Side-chain swaps in a minibinder against BTN85_1708

The target is the archaeal DNA-binding protein BTN85_1708.

Target sequence: MSEDELDDIRKEKLEELKKKQQDQEELQKQKEKQEAQKKKMLKQVLTPKARERLSNLRVARPQFVESIEKQLILIAQKGQVNGKIDDDQLKTILKKAQGSGNEFNIKRR

Starting binder sequence: SKLERYRRALEIVEEEIRYQKRILRRVGDRAEKVKNIDGELYDALDKLVYEITDIINGLLDVRRELERKIREELGE

Modelled complex:
């Protein structure tokens, strides 16, 4: 293999690694933007105390909380919320979802 | 002083919140590990998860009240 062919291979590999790094940086930036938007939407729907309850429950029940958050975000996007859900209302929602059976089942209305 | 008592009480409450969150994490992790293995143990740990979140929310209420009292003592 000539030195020119080795240099071409090195340049190709460097460009590949650079592109891969740029793709990873863009993915991370998009992920951060999505998380910021999710937080903003939840602030529109939940009082601060209700958000704290979900945050604490997420420590123990991450998939359940993720499902609840998705439904709350859908409600906010459709404009179906008159005022914010307070902590007492959230506790009722959580108990109903968990107490109705062994399987989580908060269906979209 | 009144301010020093409130600040010390706030430190105790914050330490208890941190402690309860550590327990909550451990109980939740254990519950996930036994979820499909031991249904009775899972149900017991599930109940404990909700009890701990109630405790944490109560401690957060006390924390907010202490913060209010500290602001009041500082003339705010």
């Amino acid at each position: 293999m000539s030195e020119d062919e080795l240099d071409d291979i090195r340049k190709e590999k460097l460009e590949e690694l650079k592109k891969k790094q740029q793709d990873q940086e863009e993915l991370q930036k998009q992920k951060e933007k999505q998380e910021a938007q999710k937080k903003k939407m939840l602030k529109q729907v939940l009082t601060p105390k209700a958000r704290e309850r979900l945050s604490n429950l997420r420590v123990a029940r991450p998939q359940f909380v993720e499902s609840i958050e998705k439904q709350l975000i859908l409600i906010a996007q459709k404009g179906q919320v008159n005022g914010k859900i307070d902590d007492d209302q959230l506790k009722t929602i959580l108990k109903k979802a968990q107490g109705s059976g062994n399987e989580f089942n908060i269906k979209r209305r | 002083s009144k301010l020093e008592r409130y600040r010390r009480a706030l430190e105790i409450v914050e330490e208890e919140i941190r402690y309860q969150k550590r327990i909550l994490r451990r109980v939740g992790d254990r519950a996930e590990k036994v979820k499909n293995i031991d249904g009775e143990l899972y149900d017991a740990l599930d109940k404990l998860v909700y009890e701990i979140t109630d405790i944490i929310n109560g401690l957060l209420d006390v924390r907010r009240e202490l913060e209010r009292k500290i602001r009041e003592e500082l003339g705010e």

Nothing here was measured experimentally; both the structures and the effects on binding are computational predictions.

The first step is D54W/I56S, on the binder's second helix. D54 forms a salt bridge with target R53, while I56 only grazes target N56. The pair is predicted to destabilize the complex, and the starting design remains the parent sequence. The variant cannot be placed reliably on the target. Losing the salt bridge is a plausible cost, but the two swaps cannot be judged separately.

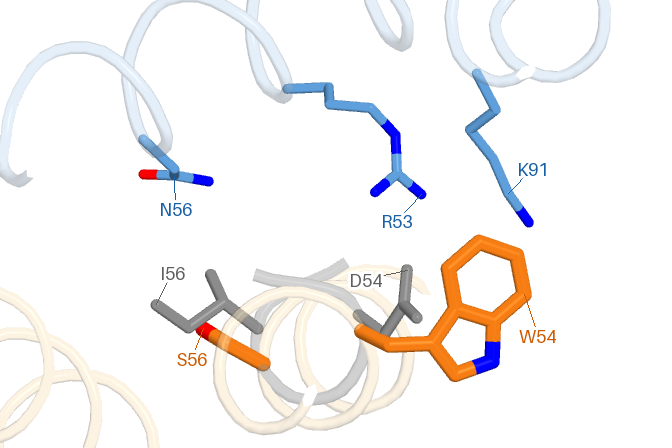
D54W/I56S laid onto the parent's pose near target R53, N56 and K91, with old side chains gray, new ones orange and target residues blue. Each close-up shows one of several predicted models, with close polar atoms joined by dashes; only those that persist from model to model count as bonds in the text.

On the binder's first helix, R25L replaces an arginine that rests against target V59. The swap has essentially no effect on predicted binding and is not kept. There is no dependable pose to inspect, though leucine might offer that valine much the same hydrocarbon surface as the arginine's stem.

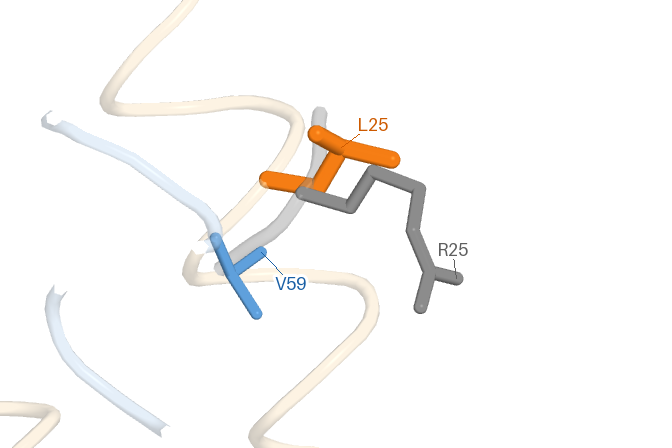
R25L beside target V59.

V49Y/L60H changes two positions on the binder's second helix, where V49 sits against target A60 and L60 against target E52. With both swaps in place, binding is expected to decrease, so the parent sequence stands. The new contacts are uncertain. A tyrosine may be too large for the valine's space, although the histidine could also contribute.

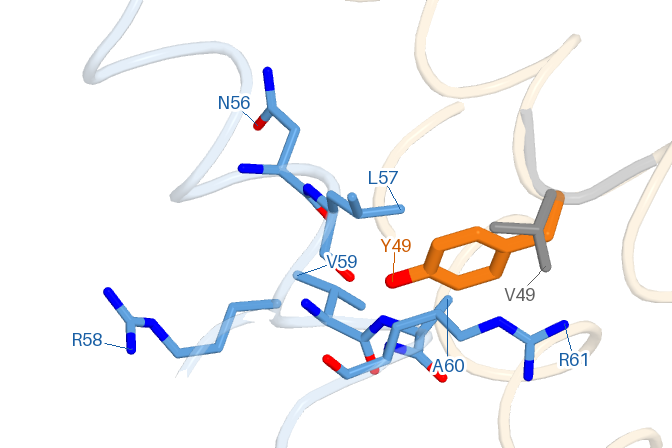
V49Y superimposed on the parent's pose, with target residues N56 through R61.

G28Y/D46Y puts a tyrosine on each of those helices. Binder G28 lies just within reach of target A60, and binder D46 pairs with the charge of target R61. In the modelled complex, the variant binds less favorably than the parent sequence and is set aside. No clear binding mode emerges. Added bulk at the glycine, the change beside R61, or both could be responsible.

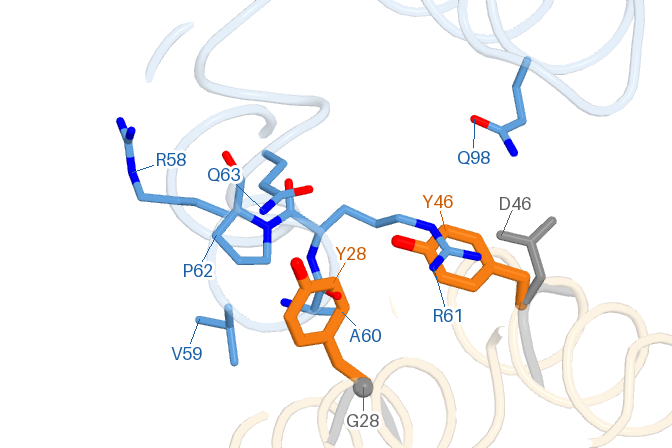
G28Y/D46Y laid onto the parent's pose, near target A60, R61 and Q98.

The next step, D54Y, changes only the binder aspartate that pairs with target R53. The swap is predicted to be detrimental to binding and is dropped. Its pose is unresolved, but a neutral aromatic ring cannot form a salt bridge, and it probably makes a poorer partner for this arginine than a compact acid does.

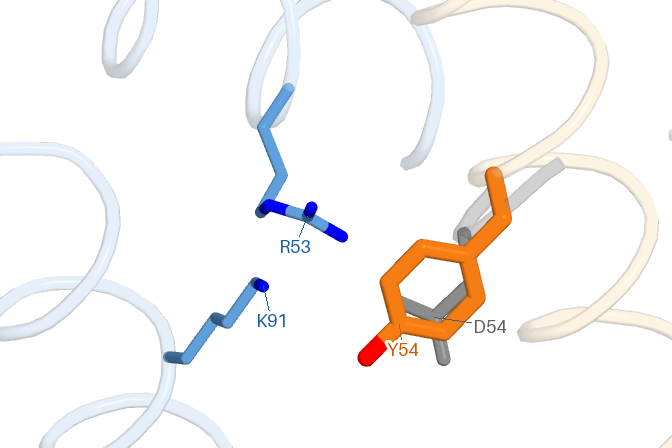
D54Y with target R53 and K91.

L24Y/D54Q exchanges that same aspartate for an amide and enlarges binder L24, which nestles against target N56, V59 and A60. The variant's computed affinity appears lower than that of the parent sequence, which stays in place. Without a trustworthy pose, the explanation is tentative: glutamine lacks the charge that complements target R53, and tyrosine may crowd the patch the leucine covers.

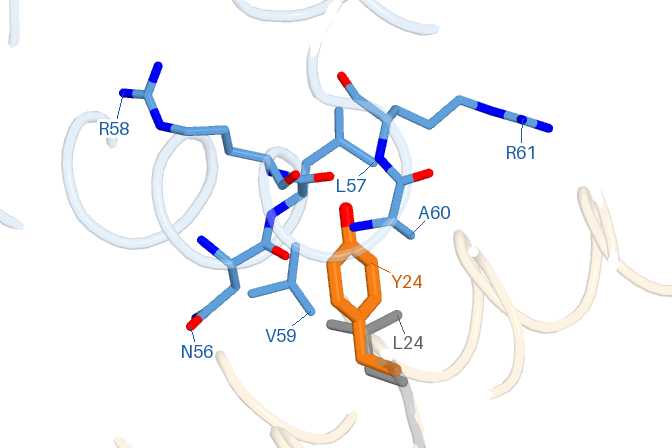
L24Y overlaid on the parent's pose, near target N56, V59 and A60.

V49F is a single swap at the binder valine that meets target A60. The predicted result is a less stable complex, and the valine stays. The phenylalanine cannot be located with confidence. Still, this step shows that an aromatic ring here is unfavorable by itself, presumably because the two proteins approach too closely to accommodate it.

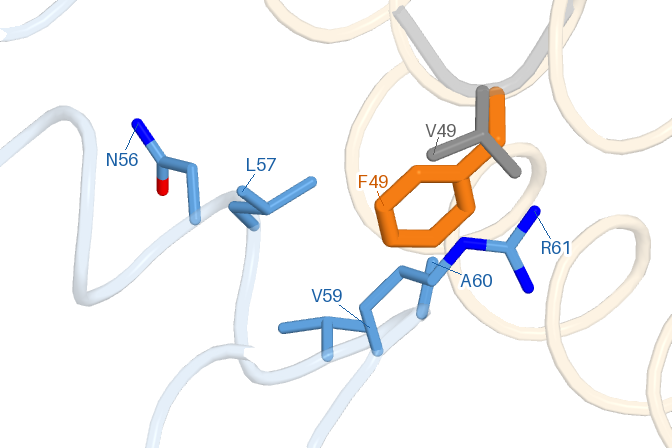
V49F laid onto the parent's pose, with target N56, L57, V59, A60 and R61.

D54E keeps the negative charge that the binder presents to target R53 and lengthens the side chain by one methylene. This weakens predicted binding, so it is not carried forward. No reliable geometry comes out of it. Charge alone seems insufficient at this position, and the reach and orientation of the carboxylate probably matter too.

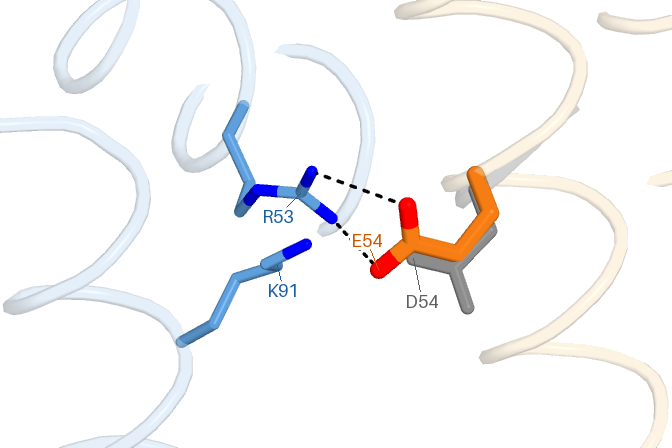
D54E near target R53 and K91.

L60K places a lysine where the binder's leucine lies against target E52. Binding is expected to stay about level with the parent sequence, which is retained. Binder K60 hydrogen-bonds to target N56 and makes no salt bridge with E52. Binder I56 now packs against N56, and binder N57 hydrogen-bonds to it while giving up its packing on target R53. The gains around N56 may simply offset the packing lost.

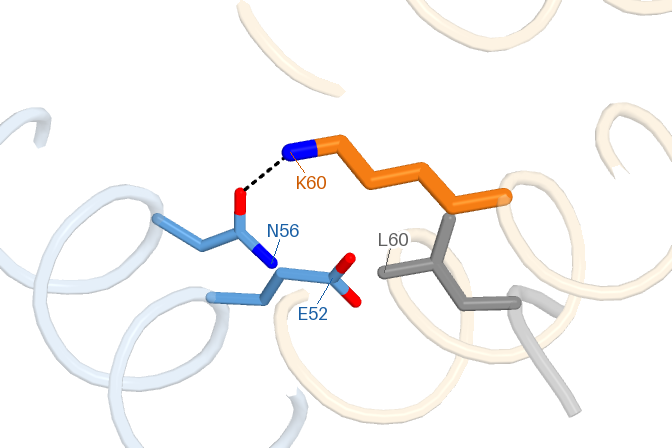
L60K with target E52 and N56.

Y42N shortens a tyrosine on the binder's second helix that hydrogen-bonds to target R61. As modelled, the variant binds about as favorably as the parent sequence and is not adopted. The asparagine hardly reaches R61, while binder N57 picks up a hydrogen bond to target N56. Either the tyrosine's bond is worth little or the new one compensates for it.

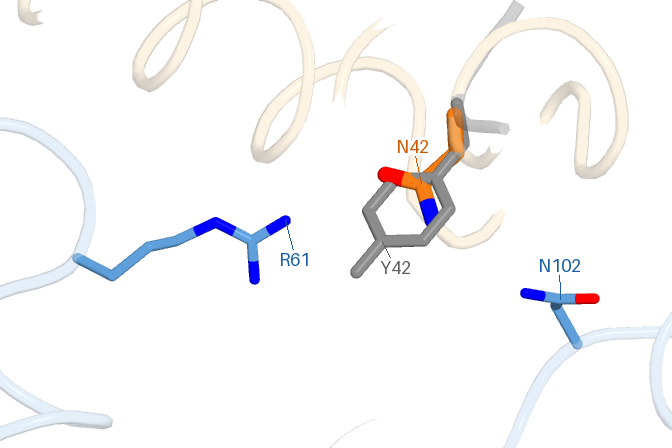
Y42N with the parent binder laid onto the new pose, near target R61 and N102.

G28L adds a branched side chain at the binder glycine that skims target A60. In this binder, the swap is predicted to harm binding, and glycine is kept. The variant has no well-defined placement on the target. What looks like a vacancy beside the glycine may be a close approach with little room for a side chain.

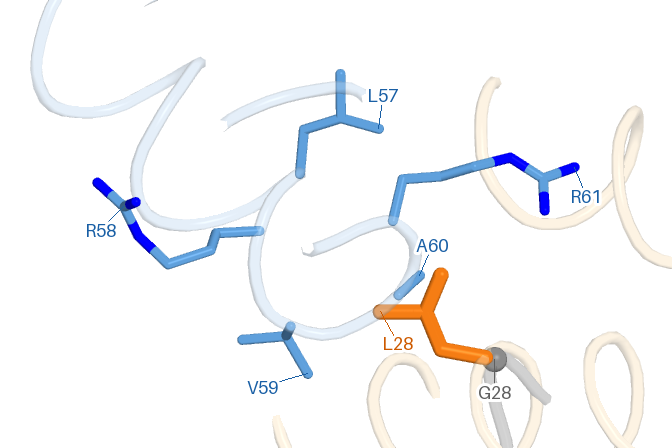
G28L superimposed on the parent's pose, with target residues L57 through R61.

L60Q returns to the binder leucine facing target E52, this time with a neutral amide. The variant's predicted affinity is far higher, and it becomes the parent sequence. Q60 preserves the packing against E52 and adds a hydrogen bond to target N56. Elsewhere on the binder, I56 packs against N56, N57 hydrogen-bonds to it, and R63 forms a salt bridge with E52, while T53 eases away from target L57. Lysine brings the same kinds of contact to N56 without a predicted benefit, so glutamine's advantage may lie in engaging that residue while still covering E52.

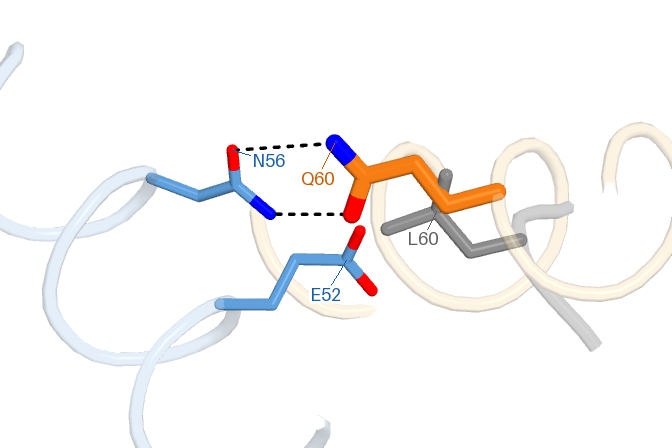
L60Q with target E52 and N56.

On this new background, Y50I replaces a binder tyrosine that lies against target L57 and Q98 and hydrogen-bonds to the latter. The swap destabilizes the computed complex and is discarded. Isoleucine makes only glancing contact with target K95 and Q98. It is shorter and has no hydroxyl, which likely explains why both the packing and the hydrogen bond disappear.

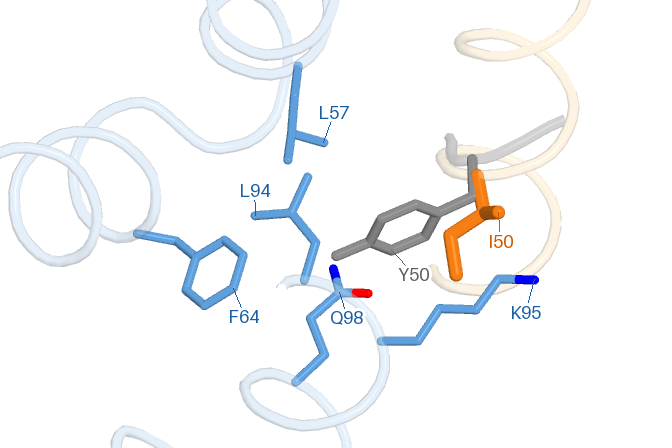
Y50I among target L57, F64, L94, K95 and Q98.

V49W puts tryptophan in place of the binder valine, which in the current parent sequence touches both target A60 and R61. Predicted binding weakens greatly, and the valine is retained. There is no credible pose, but the result agrees with the phenylalanine variant and the tyrosine-containing pair: this site seems too tight for an aromatic ring.

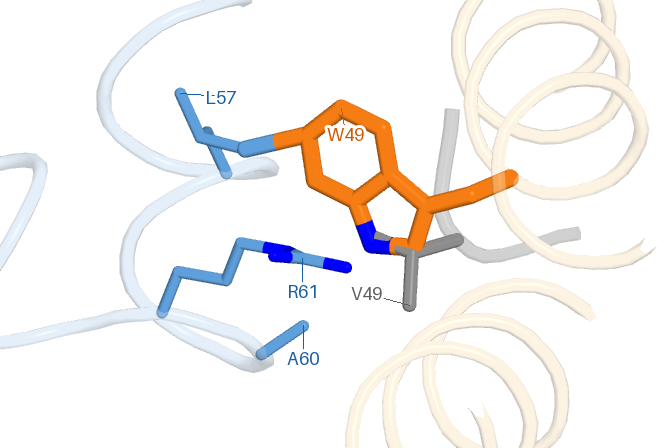
V49W near target L57, A60 and R61.

T53V exchanges a hydroxyl for a methyl group on a binder threonine that only brushes target R53, N56 and L57. With this swap, binding is expected to increase, and T53V joins L60Q in the parent sequence. The valine settles against target N56 and L57, probably because a nonpolar group of nearly the same shape suits the neighboring leucine better. The salt bridge from binder R63 to target E52 is lost, which suggests it is dispensable.

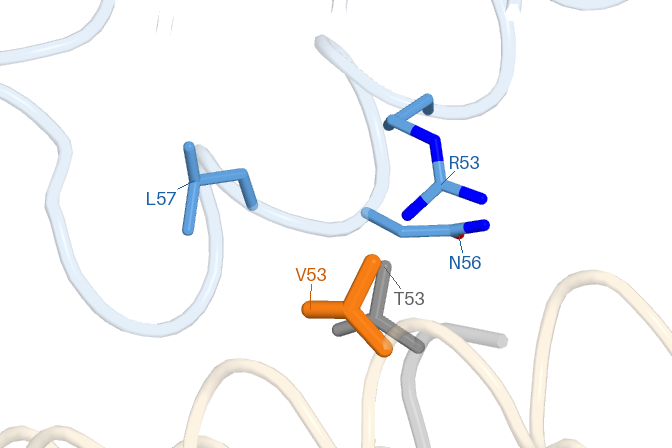
T53V with target R53, N56 and L57.

D54A trims the binder's salt-bridge partner for target R53 down to a methyl group. In the predicted complex, the variant binds less favorably than the parent sequence, so the aspartate stays. Alanine makes no persistent contact with the target, and binder N57 also loses its packing against target R53. Since alanine adds no bulk, the result points to a real contribution from the aspartate itself.

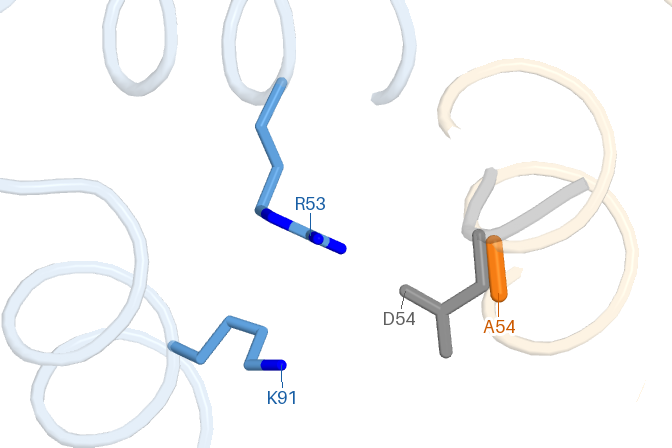
D54A near target R53 and K91.

K21Y/G28Q alters two lightly engaged positions on the binder's first helix: K21 is at the fringe of target N56 and V59, and G28 at that of target A60 and R61. Computed affinity comes out far lower than for the parent sequence, and neither swap is kept. Y21 packs against N56 and V59 and hydrogen-bonds to N56, while Q28 packs against A60 and R61 and hydrogen-bonds to R61. Binder Y50 also gains a hydrogen bond to target R61, and binder D54 a salt bridge to target K91. However, binder V49 shifts from A60 to R61, and binder Q60 loses its hydrogen bond to N56. The added contacts may displace more valuable ones, though the blame cannot be assigned to either swap alone.

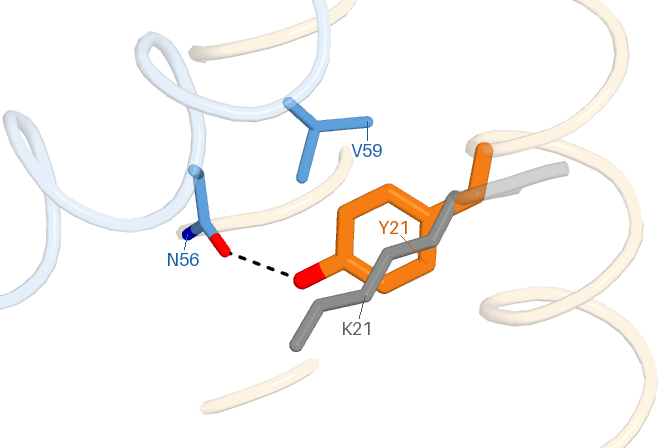
K21Y beside target N56 and V59.

D46L/N57S changes two residues on the binder's second helix. D46 has a salt bridge to target R61 and a hydrogen bond to target Q98, while N57 leans on target R53 and hydrogen-bonds to target N56. Together the swaps are predicted to benefit binding, and both are carried forward. L46 packs against R61 and Q98, and S57 hydrogen-bonds to target K49. Binder Y50 gains a hydrogen bond to R61, binder V53 reaches target R53, and binder D54 adds a salt bridge to target K91. Leucine may suit the hydrocarbon stems of its neighbors, and the smaller serine may let the helix seat differently, but their individual contributions are unknown.

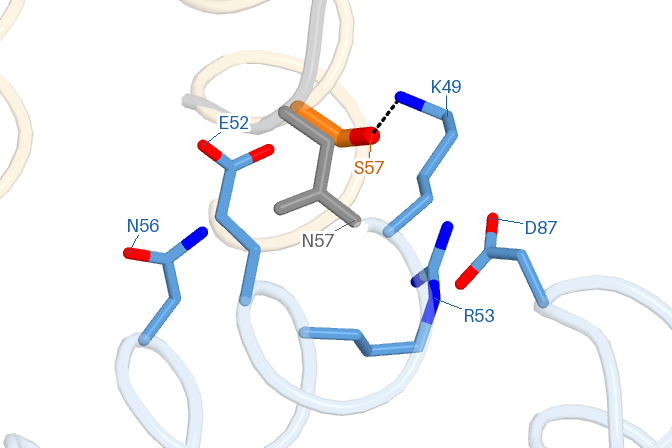
N57S among target K49, E52, R53, N56 and D87.

The best design overall is therefore D46L/T53V/N57S/L60Q. It is predicted to bind far better than the starting sequence, and its interface is modelled with confidence.

Final binder sequence: SKLERYRRALEIVEEEIRYQKRILRRVGDRAEKVKNIDGELYDALLKLVYEIVDIISGLQDVRRELERKIREELGE

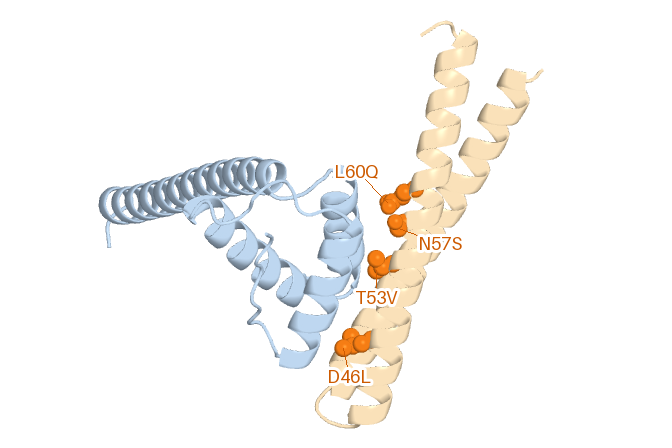
The whole final complex, with the target pale blue, the binder pale orange and the side chains that differ from the start as orange spheres.

For this target, the predictions favor an interface carried mainly by the binder's second helix, with L24 and R25 on the first helix covering the patch around target V59 and A60. The clearest preferences are glutamine at binder position 60, which packs against target E52 while hydrogen-bonding to target N56, and valine at 53, which gives target L57 a compact nonpolar partner. Binder position 54 favors aspartate, facing target R53 and K91, over every alternative tried. Position 50 favors tyrosine, with the reach to meet target L57 and Q98 and a hydroxyl for hydrogen bonding. Leucine at 46 and serine at 57 are supported only as a pair. Binder D61 and R64 form salt bridges with target K49 and E52, respectively, although their importance is untested.

The predictions argue against aromatic rings at binder position 49 and added bulk at 28, where valine and glycine lie close to target A60. They also caution against adding contacts at the edge of the interface when doing so disturbs the packing on target A60 or the glutamine's hydrogen bond to target N56.